Fitting an antibody to a bacterial molybdopterin synthase sulfur carrier subunit

This site on the sulfur carrier subunit of bacterial molybdopterin synthase poses a problem of mixed chemistry. Its largely helical surface sets acidic and basic side chains among aromatic rings, prolines and small residues that leave backbone exposed. An antibody must cover the nonpolar parts while compensating the polar groups it takes out of water.

The target sequence: MSSDVMIVVTVRLFAAPREFTGKSVIELSLPHGARLSDLIDRLSADYPGLGKYLPYSKLAINHAIAAPETILQNGDEVALLPPVGGG

The starting heavy-chain and light-chain variable domains: VH: QVQLQQSGPELVKPGASVKISCKASGYTFTRAITNWVKQRPGQGLEWIGRILLRFGDTNYSEKFKGKATLTADKSSSTAYMHLSSLTSVDSAVYFCARIDLSFKSWTQEEYWGQGTSVTVSS VL: DILLTQSPAILSVSPGERVSLSCRASQSVKNNLHWYQQRTNGSPRPLIKYADELASGIPSRFSGSGSGTDFTLNINSVESEDIADYFCQQFVRYPLTFGAGTKLELK

Predicted complex (target, then binder):
């Protein structure tokens, strides 16, 4: 079953999400083929209070802004950036 | 309007298993969190676990590992809970509660099913 | 596990009274606390989200306050339809936990 093929991604948190969770970094295992939106859903489930901030966050994969449908790769670094802070 | 419909009451003997369903109507959800909660008569609410509808990721309360198995069918927007090896302490009303992650605002509006009564009788 | 202690266990009131229900957490949950109403034979109904946000469709006589470990649900003028059990729930970490509830009843 494809569930035996997992990827590991690193999530970096800043501003309110970082303060809210008390974590600057979270590591997550996701099935191969997982999208950025799947990562967001997982974070919303595991950190319910964080879900309040997620619609307002920008998402970057390896320092580039990414769309929710983007397929994650093993070793990707995902940043939850504050919404248009200062502009 | 979102409504969660749970399967009907179960009356079973000790040692049996049951499978409770929780189906959303009015909308088809592809991204949702479904929580399951137990309520024994005259007692409070206990969280059993949650499942992510889209890819079936689960998290269980330690008390319910081995007792409950959560699954989902995203095509029918239905979550399931299988309870095994039933005994009298499993007699309770079981609720599903669901947060639809598809809404743009991510308001985290929470919808509850009507409850499913499970009675384990000797 | 985070223990939520609700008080009082039972509160008897007359219509029109202002009431306050308490929920205290064994450790900080910040603002990650929901309140639910459950009428006899009913399902839990969301009342207050994130300690102080009124849930959709809930009358303005309900309000919530608090942060950290001490939380309050207020009903500023009790109506007969408010007779129910009231539960707090934390969602800061697994397992999610509920308070034992406060039963609101008419005198």

Every structure and every effect on binding described here is a computational prediction, not an experimental measurement. Residues are numbered sequentially along each chain, not by an antibody convention. Each mutant is built on and compared with the current lead, initially the starting design, and its changes are kept only if it becomes the lead.

Aspartate in place of light-chain Tyr94 is disfavored by the calculation. The tyrosine hydrogen-bonds to the backbone of the target's Ala45 and to Asp46, and also rests against the latter. The mutant has no reliable pose, but a shorter side chain bringing negative charge toward Asp46 is a plausible liability.

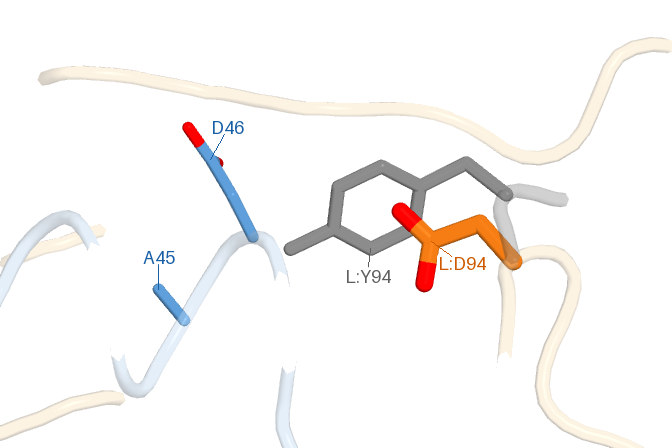
Aspartate replaces light-chain Tyr94 near Ala45 and Asp46, with the old side chain gray, the new one orange and target residues blue. Only one of the repeated predictions is pictured each time, with dashes for its possible hydrogen bonds; the text counts only contacts that most of the models share.

Threonine in place of heavy-chain Asp57, with serine in place of heavy-chain Leu101, is predicted to weaken binding. Asp57 forms a salt bridge with the target's Arg42, despite lying near Asp46, and Leu101 leans on Asp41. The model cannot place this mutant with confidence, and either the lost charge or the lost bulk could be responsible.

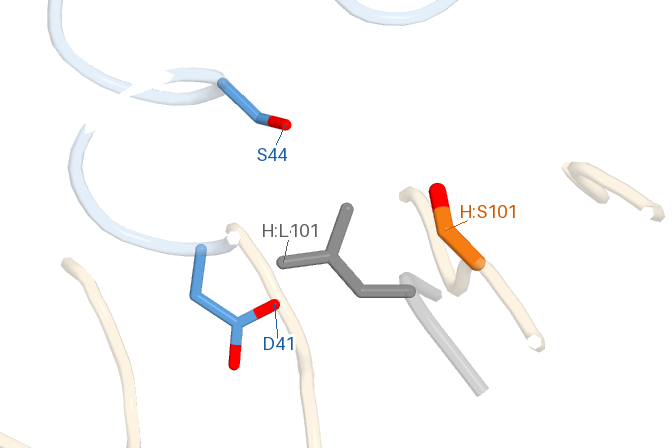
Serine replaces heavy-chain Leu101 beside the target's Asp41 and Ser44.

With glutamate in place of heavy-chain Gln108, the antibody is less likely to bind, by the model. The glutamine lies against the target's Gly51. Glutamate has nearly the same shape but is charged and cannot donate a hydrogen bond, which may suit exposed backbone poorly, although no dependable pose is available to check this.

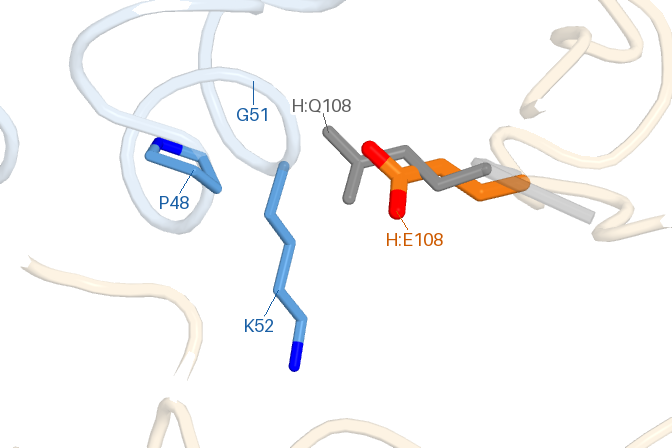
Glutamate replaces heavy-chain Gln108 near the target's Pro48, Gly51 and Lys52, overlaid on the earlier pose.

A mutant with lysine in place of heavy-chain Asp57, phenylalanine in place of heavy-chain Leu101 and aspartate in place of light-chain Lys30 is expected to be a weaker binder. Its placement is uncertain. Lysine would face the target's Arg42 with like charge, phenylalanine could crowd Asp41, and aspartate cannot supply the hydrogen bonds that Lys30 donates to the backbone of Glu19 and Phe20. These possibilities cannot be separated.

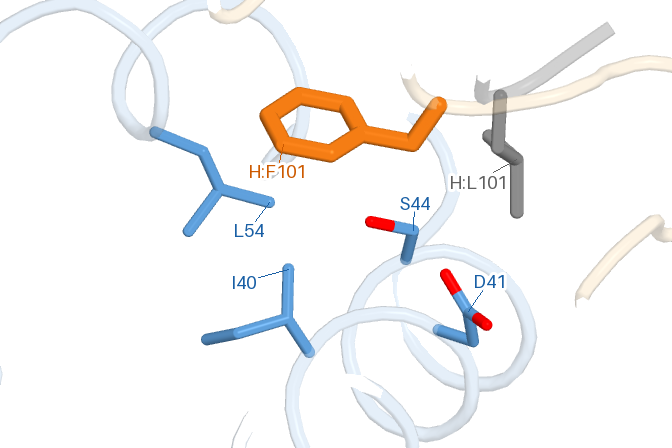
Phenylalanine replaces heavy-chain Leu101 among the target's Ile40, Asp41, Ser44 and Leu54.

Tyrosine in place of heavy-chain Phe103, proline in place of heavy-chain Trp106 and phenylalanine in place of light-chain Asn32 are together predicted to strengthen binding. Phe103 has no steady contact, whereas tyrosine settles against the target's Ile40, Leu59 and Pro68 and hydrogen-bonds to the Ser57 backbone. Proline gives up most of the tryptophan's contact with Pro55. Light-chain Phe32 keeps the asparagine's contact with the target's Phe20 and adds Gly49 and Tyr53. Better coverage of both nonpolar patches may explain the gain, though no single change can be credited. This mutant becomes the current lead.

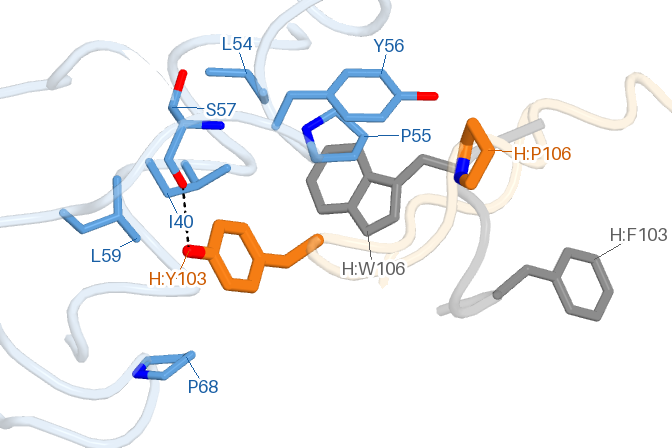
Tyrosine and proline replace heavy-chain Phe103 and Trp106 near the target's Ile40, Pro55, Ser57, Leu59 and Pro68, with the old binder overlaid on the new pose.

Histidine in place of heavy-chain Ile33, isoleucine in place of light-chain Val92 and histidine in place of light-chain Tyr94 are jointly disfavored by the calculation. His33 still meets the target's Ala45, and Ile92 still meets Phe20. His94 preserves the hydrogen bond to the Ala45 backbone and the contact with Pro48 but no longer reaches Asp46. Elsewhere, heavy-chain Arg50 loses its hydrogen bond to Ala45 and heavy-chain Tyr103 leaves Ile40, suggesting a cost spread across the interface.

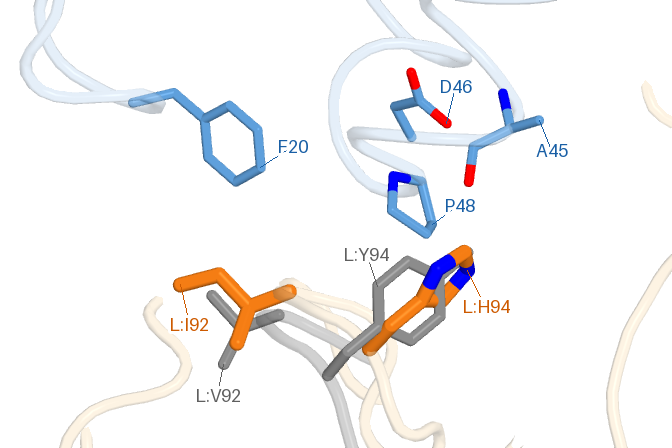
Histidine and isoleucine replace light-chain Tyr94 and Val92 near the target's Phe20, Ala45, Asp46 and Pro48.

Glutamine in place of both heavy-chain Leu52 and light-chain Tyr50 is expected to give a much weaker binder. In the lead, the leucine covers the target's Asp41 and Ala45, and the tyrosine lies along Lys52. No trustworthy pose emerges for the mutant. Even charged residues present carbon surfaces, and flexible polar amides may cover these less well.

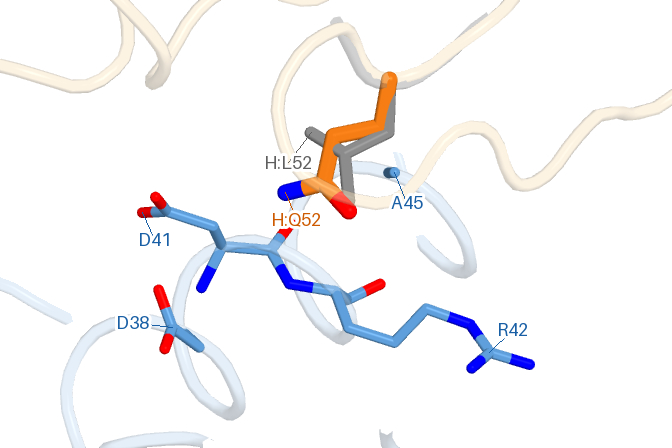
Glutamine replaces heavy-chain Leu52 near the target's Asp38, Asp41, Arg42 and Ala45, overlaid on the earlier pose.

Isoleucine in place of both heavy-chain Tyr103 and light-chain Phe32 makes the antibody far less likely to bind, by the model. The mutant's position is unresolved. Isoleucine is hydrophobic, but it lacks the reach of a ring at either the target's Ile40 patch or its Phe20 patch, and it has no hydroxyl for the Ser57 backbone. Hydrophobicity alone seems insufficient at one or both positions.

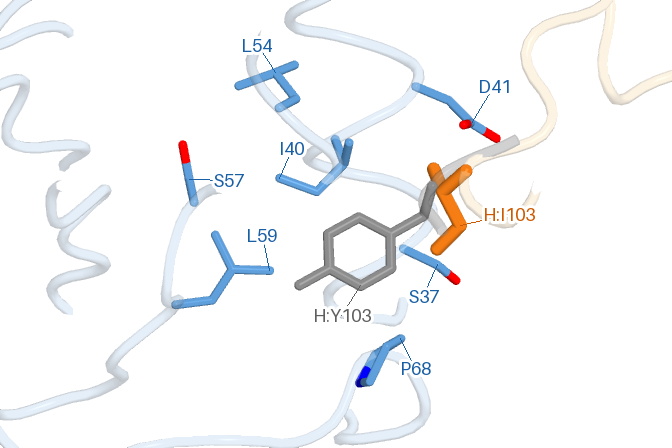
Isoleucine replaces heavy-chain Tyr103 near the target's Ile40, Ser57, Leu59 and Pro68.

Phenylalanine in place of both heavy-chain Leu101 and Tyr103, with serine in place of light-chain Phe91, is strongly disfavored by the calculation. The changes add bulk beside the target's Asp41, remove the hydroxyl near Ser57 and take away the ring covering Pro48 and Gly49. With no convincing model of the complex, the loss cannot be assigned among them.

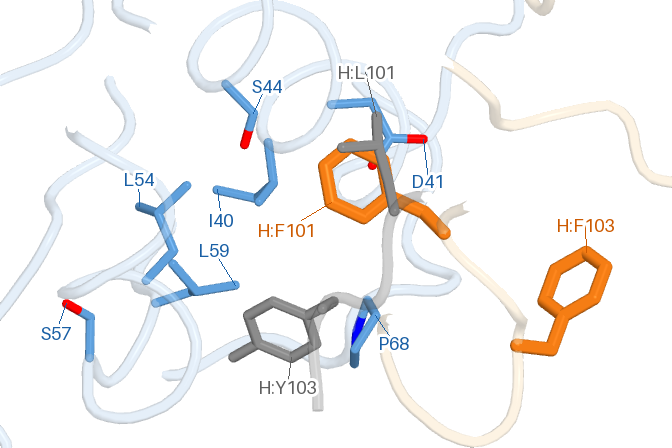
Phenylalanines replace heavy-chain Leu101 and Tyr103 near the target's Ile40, Asp41, Ser57 and Leu59, overlaid on the earlier pose.

Phenylalanine in place of light-chain Lys30 is predicted to strengthen binding. In the current lead, the lysine only grazes the target's Glu19 and Phe20, while the new ring rests on both. Light-chain Tyr50 also gains a hydrogen bond to the Lys52 backbone, and heavy-chain Tyr103 trades contact with Leu59 for Ser37. A broad nonpolar face appears more useful here than a loosely placed positive charge, even beside a glutamate. This mutant takes over as the lead.

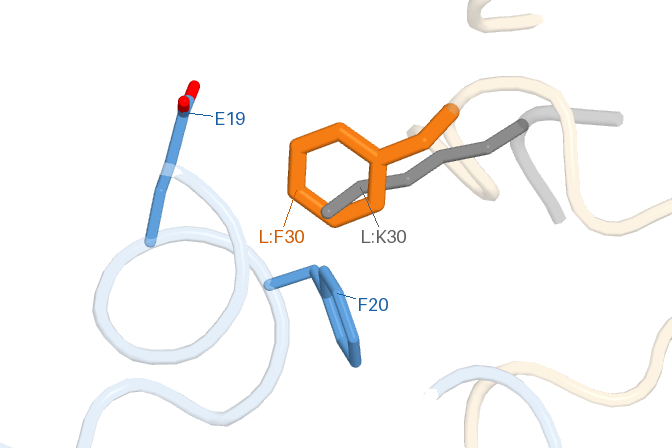
Phenylalanine replaces light-chain Lys30 beside the target's Glu19 and Phe20.

Threonine in place of heavy-chain Arg54, with tyrosine in place of light-chain Val92, is favored by the calculation. Threonine gives up a salt bridge with the target's Asp38 and only brushes Asp38 and Asp41. Tyrosine hydrogen-bonds to the backbone of Phe20, a residue the valine hardly reaches. Light-chain Arg93 gains a hydrogen bond to the Thr21 backbone, and light-chain Tyr50 now meets Gly49. These additions may outweigh the lost ion pair, though neither change is tested alone. Both enter the current lead.

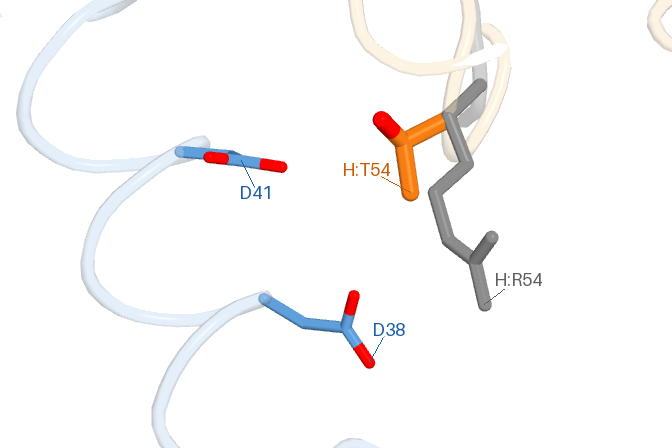
Threonine replaces heavy-chain Arg54 near the target's Asp38 and Asp41.

With alanine in place of heavy-chain Leu52, the antibody is expected to be a weaker binder. Leucine spans the target's Asp41, Arg42 and Ala45, while alanine scarcely reaches even Ala45. Heavy-chain Ile33 also loses Ser44, and light-chain Tyr94 loses its packing against Ala45. Together with the earlier glutamine mutant, this suggests a need for nonpolar bulk against the helix.

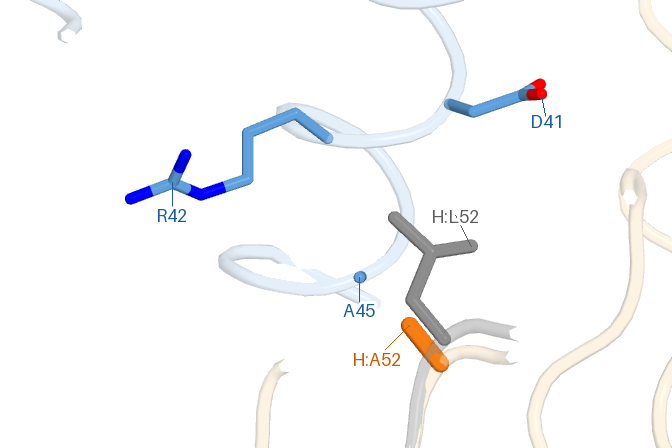
Alanine replaces heavy-chain Leu52 opposite the target's Asp41, Arg42 and Ala45.

Leucine in place of heavy-chain Arg31 is predicted to weaken binding. The arginine's salt bridge with the target's Asp41 gives way to a glancing contact, while heavy-chain Ile33 and Leu52 lose their contacts with Ser44 and Asp41, respectively. This ion pair probably helps seat the neighboring side chains.

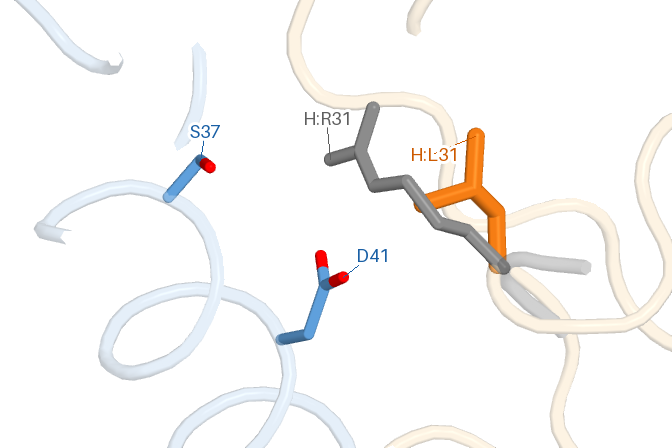
Leucine replaces heavy-chain Arg31 near the target's Ser37 and Asp41.

Valine in place of heavy-chain Thr34, glutamate in place of light-chain Asn31 and leucine in place of light-chain Phe91 leave predicted binding about the same. Neither residue at position 34 makes steady contact. Glutamate retains the hydrogen bond to the target's Tyr53 and adds a salt bridge with Lys52. Leucine keeps Pro48 but loses Gly49, including a hydrogen bond between backbones, and heavy-chain Gln108 loses its hydrogen bond to Gly51. Gains and losses may cancel, and the lead is unchanged.

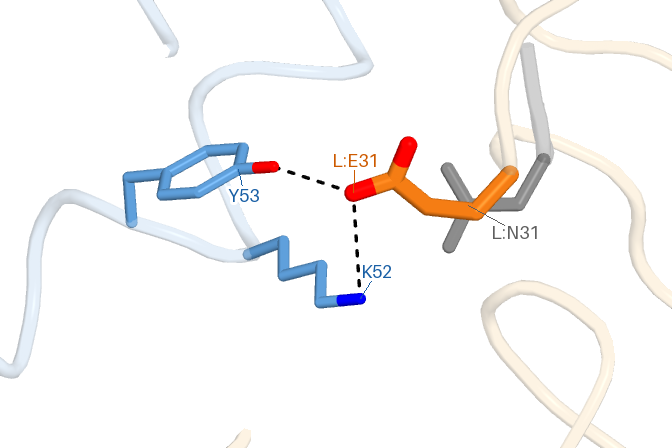
Glutamate replaces light-chain Asn31 beside the target's Lys52 and Tyr53.

Leucine in place of light-chain Phe32 leaves the antibody less likely to bind, by the model. It still touches the target's Phe20 and Gly49 but misses Tyr53. Hydrogen bonds from heavy-chain Gln108 and light-chain Tyr50 to the Gly51 and Gly49 backbones also disappear. As the isoleucine mutant hinted, a ring seems to span this patch better than a branched chain.

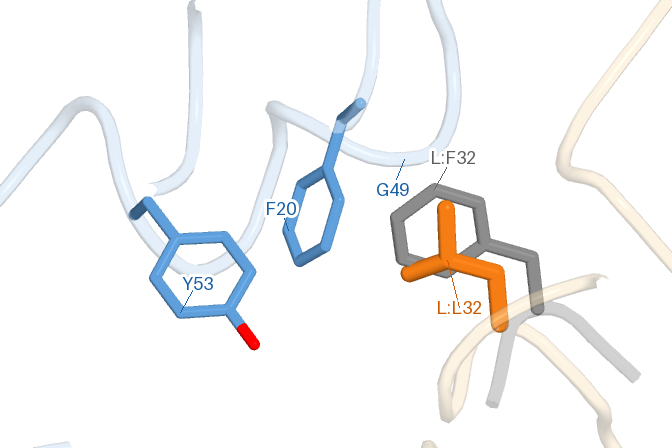
Leucine replaces light-chain Phe32 among the target's Phe20, Gly49 and Tyr53.

The best design overall carries heavy-chain Thr54, Tyr103 and Pro106 with light-chain Phe30, Phe32 and Tyr92. Its interface is confidently modelled, and it is expected to be a far stronger binder than the starting design.

Its sequences: VH: QVQLQQSGPELVKPGASVKISCKASGYTFTRAITNWVKQRPGQGLEWIGRILLTFGDTNYSEKFKGKATLTADKSSSTAYMHLSSLTSVDSAVYFCARIDLSYKSPTQEEYWGQGTSVTVSS VL: DILLTQSPAILSVSPGERVSLSCRASQSVFNFLHWYQQRTNGSPRPLIKYADELASGIPSRFSGSGSGTDFTLNINSVESEDIADYFCQQFYRYPLTFGAGTKLELK

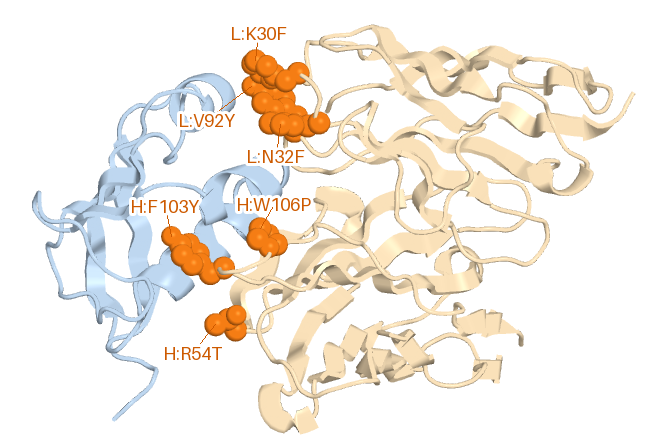
The final complex shows the target in pale blue and the antibody in pale orange, with side chains that differ from the start as orange spheres.

The predictions favor aromatic side chains on this target's nonpolar patches. Light-chain Phe30 and Phe32 cover the region around Phe20 and Tyr53, with the clearest support from single changes. Heavy-chain Tyr103 covers Ile40, Leu59 and Pro68, though it is only tested alongside other changes. The helix from Asp41 to Asp46 is best met by nonpolar bulk at heavy-chain Leu52, flanked by complementary charges at heavy-chain Arg31, Arg50 and Asp57, of which only Arg31 is tested alone. Light-chain tyrosines at 50, 92 and 94 and neutral heavy-chain Gln108 supply hydrogen bonds to exposed target backbone.

The calculations argue against shrinking heavy-chain Leu52, removing the charge of heavy-chain Arg31, trading light-chain Phe32 for an aliphatic residue, or putting acids at light-chain 94 or heavy-chain 108. Not every ion pair earns its place: the bridge to the target's Asp38 appears dispensable, and a further bridge to Lys52 brings no net predicted gain in the combination tried.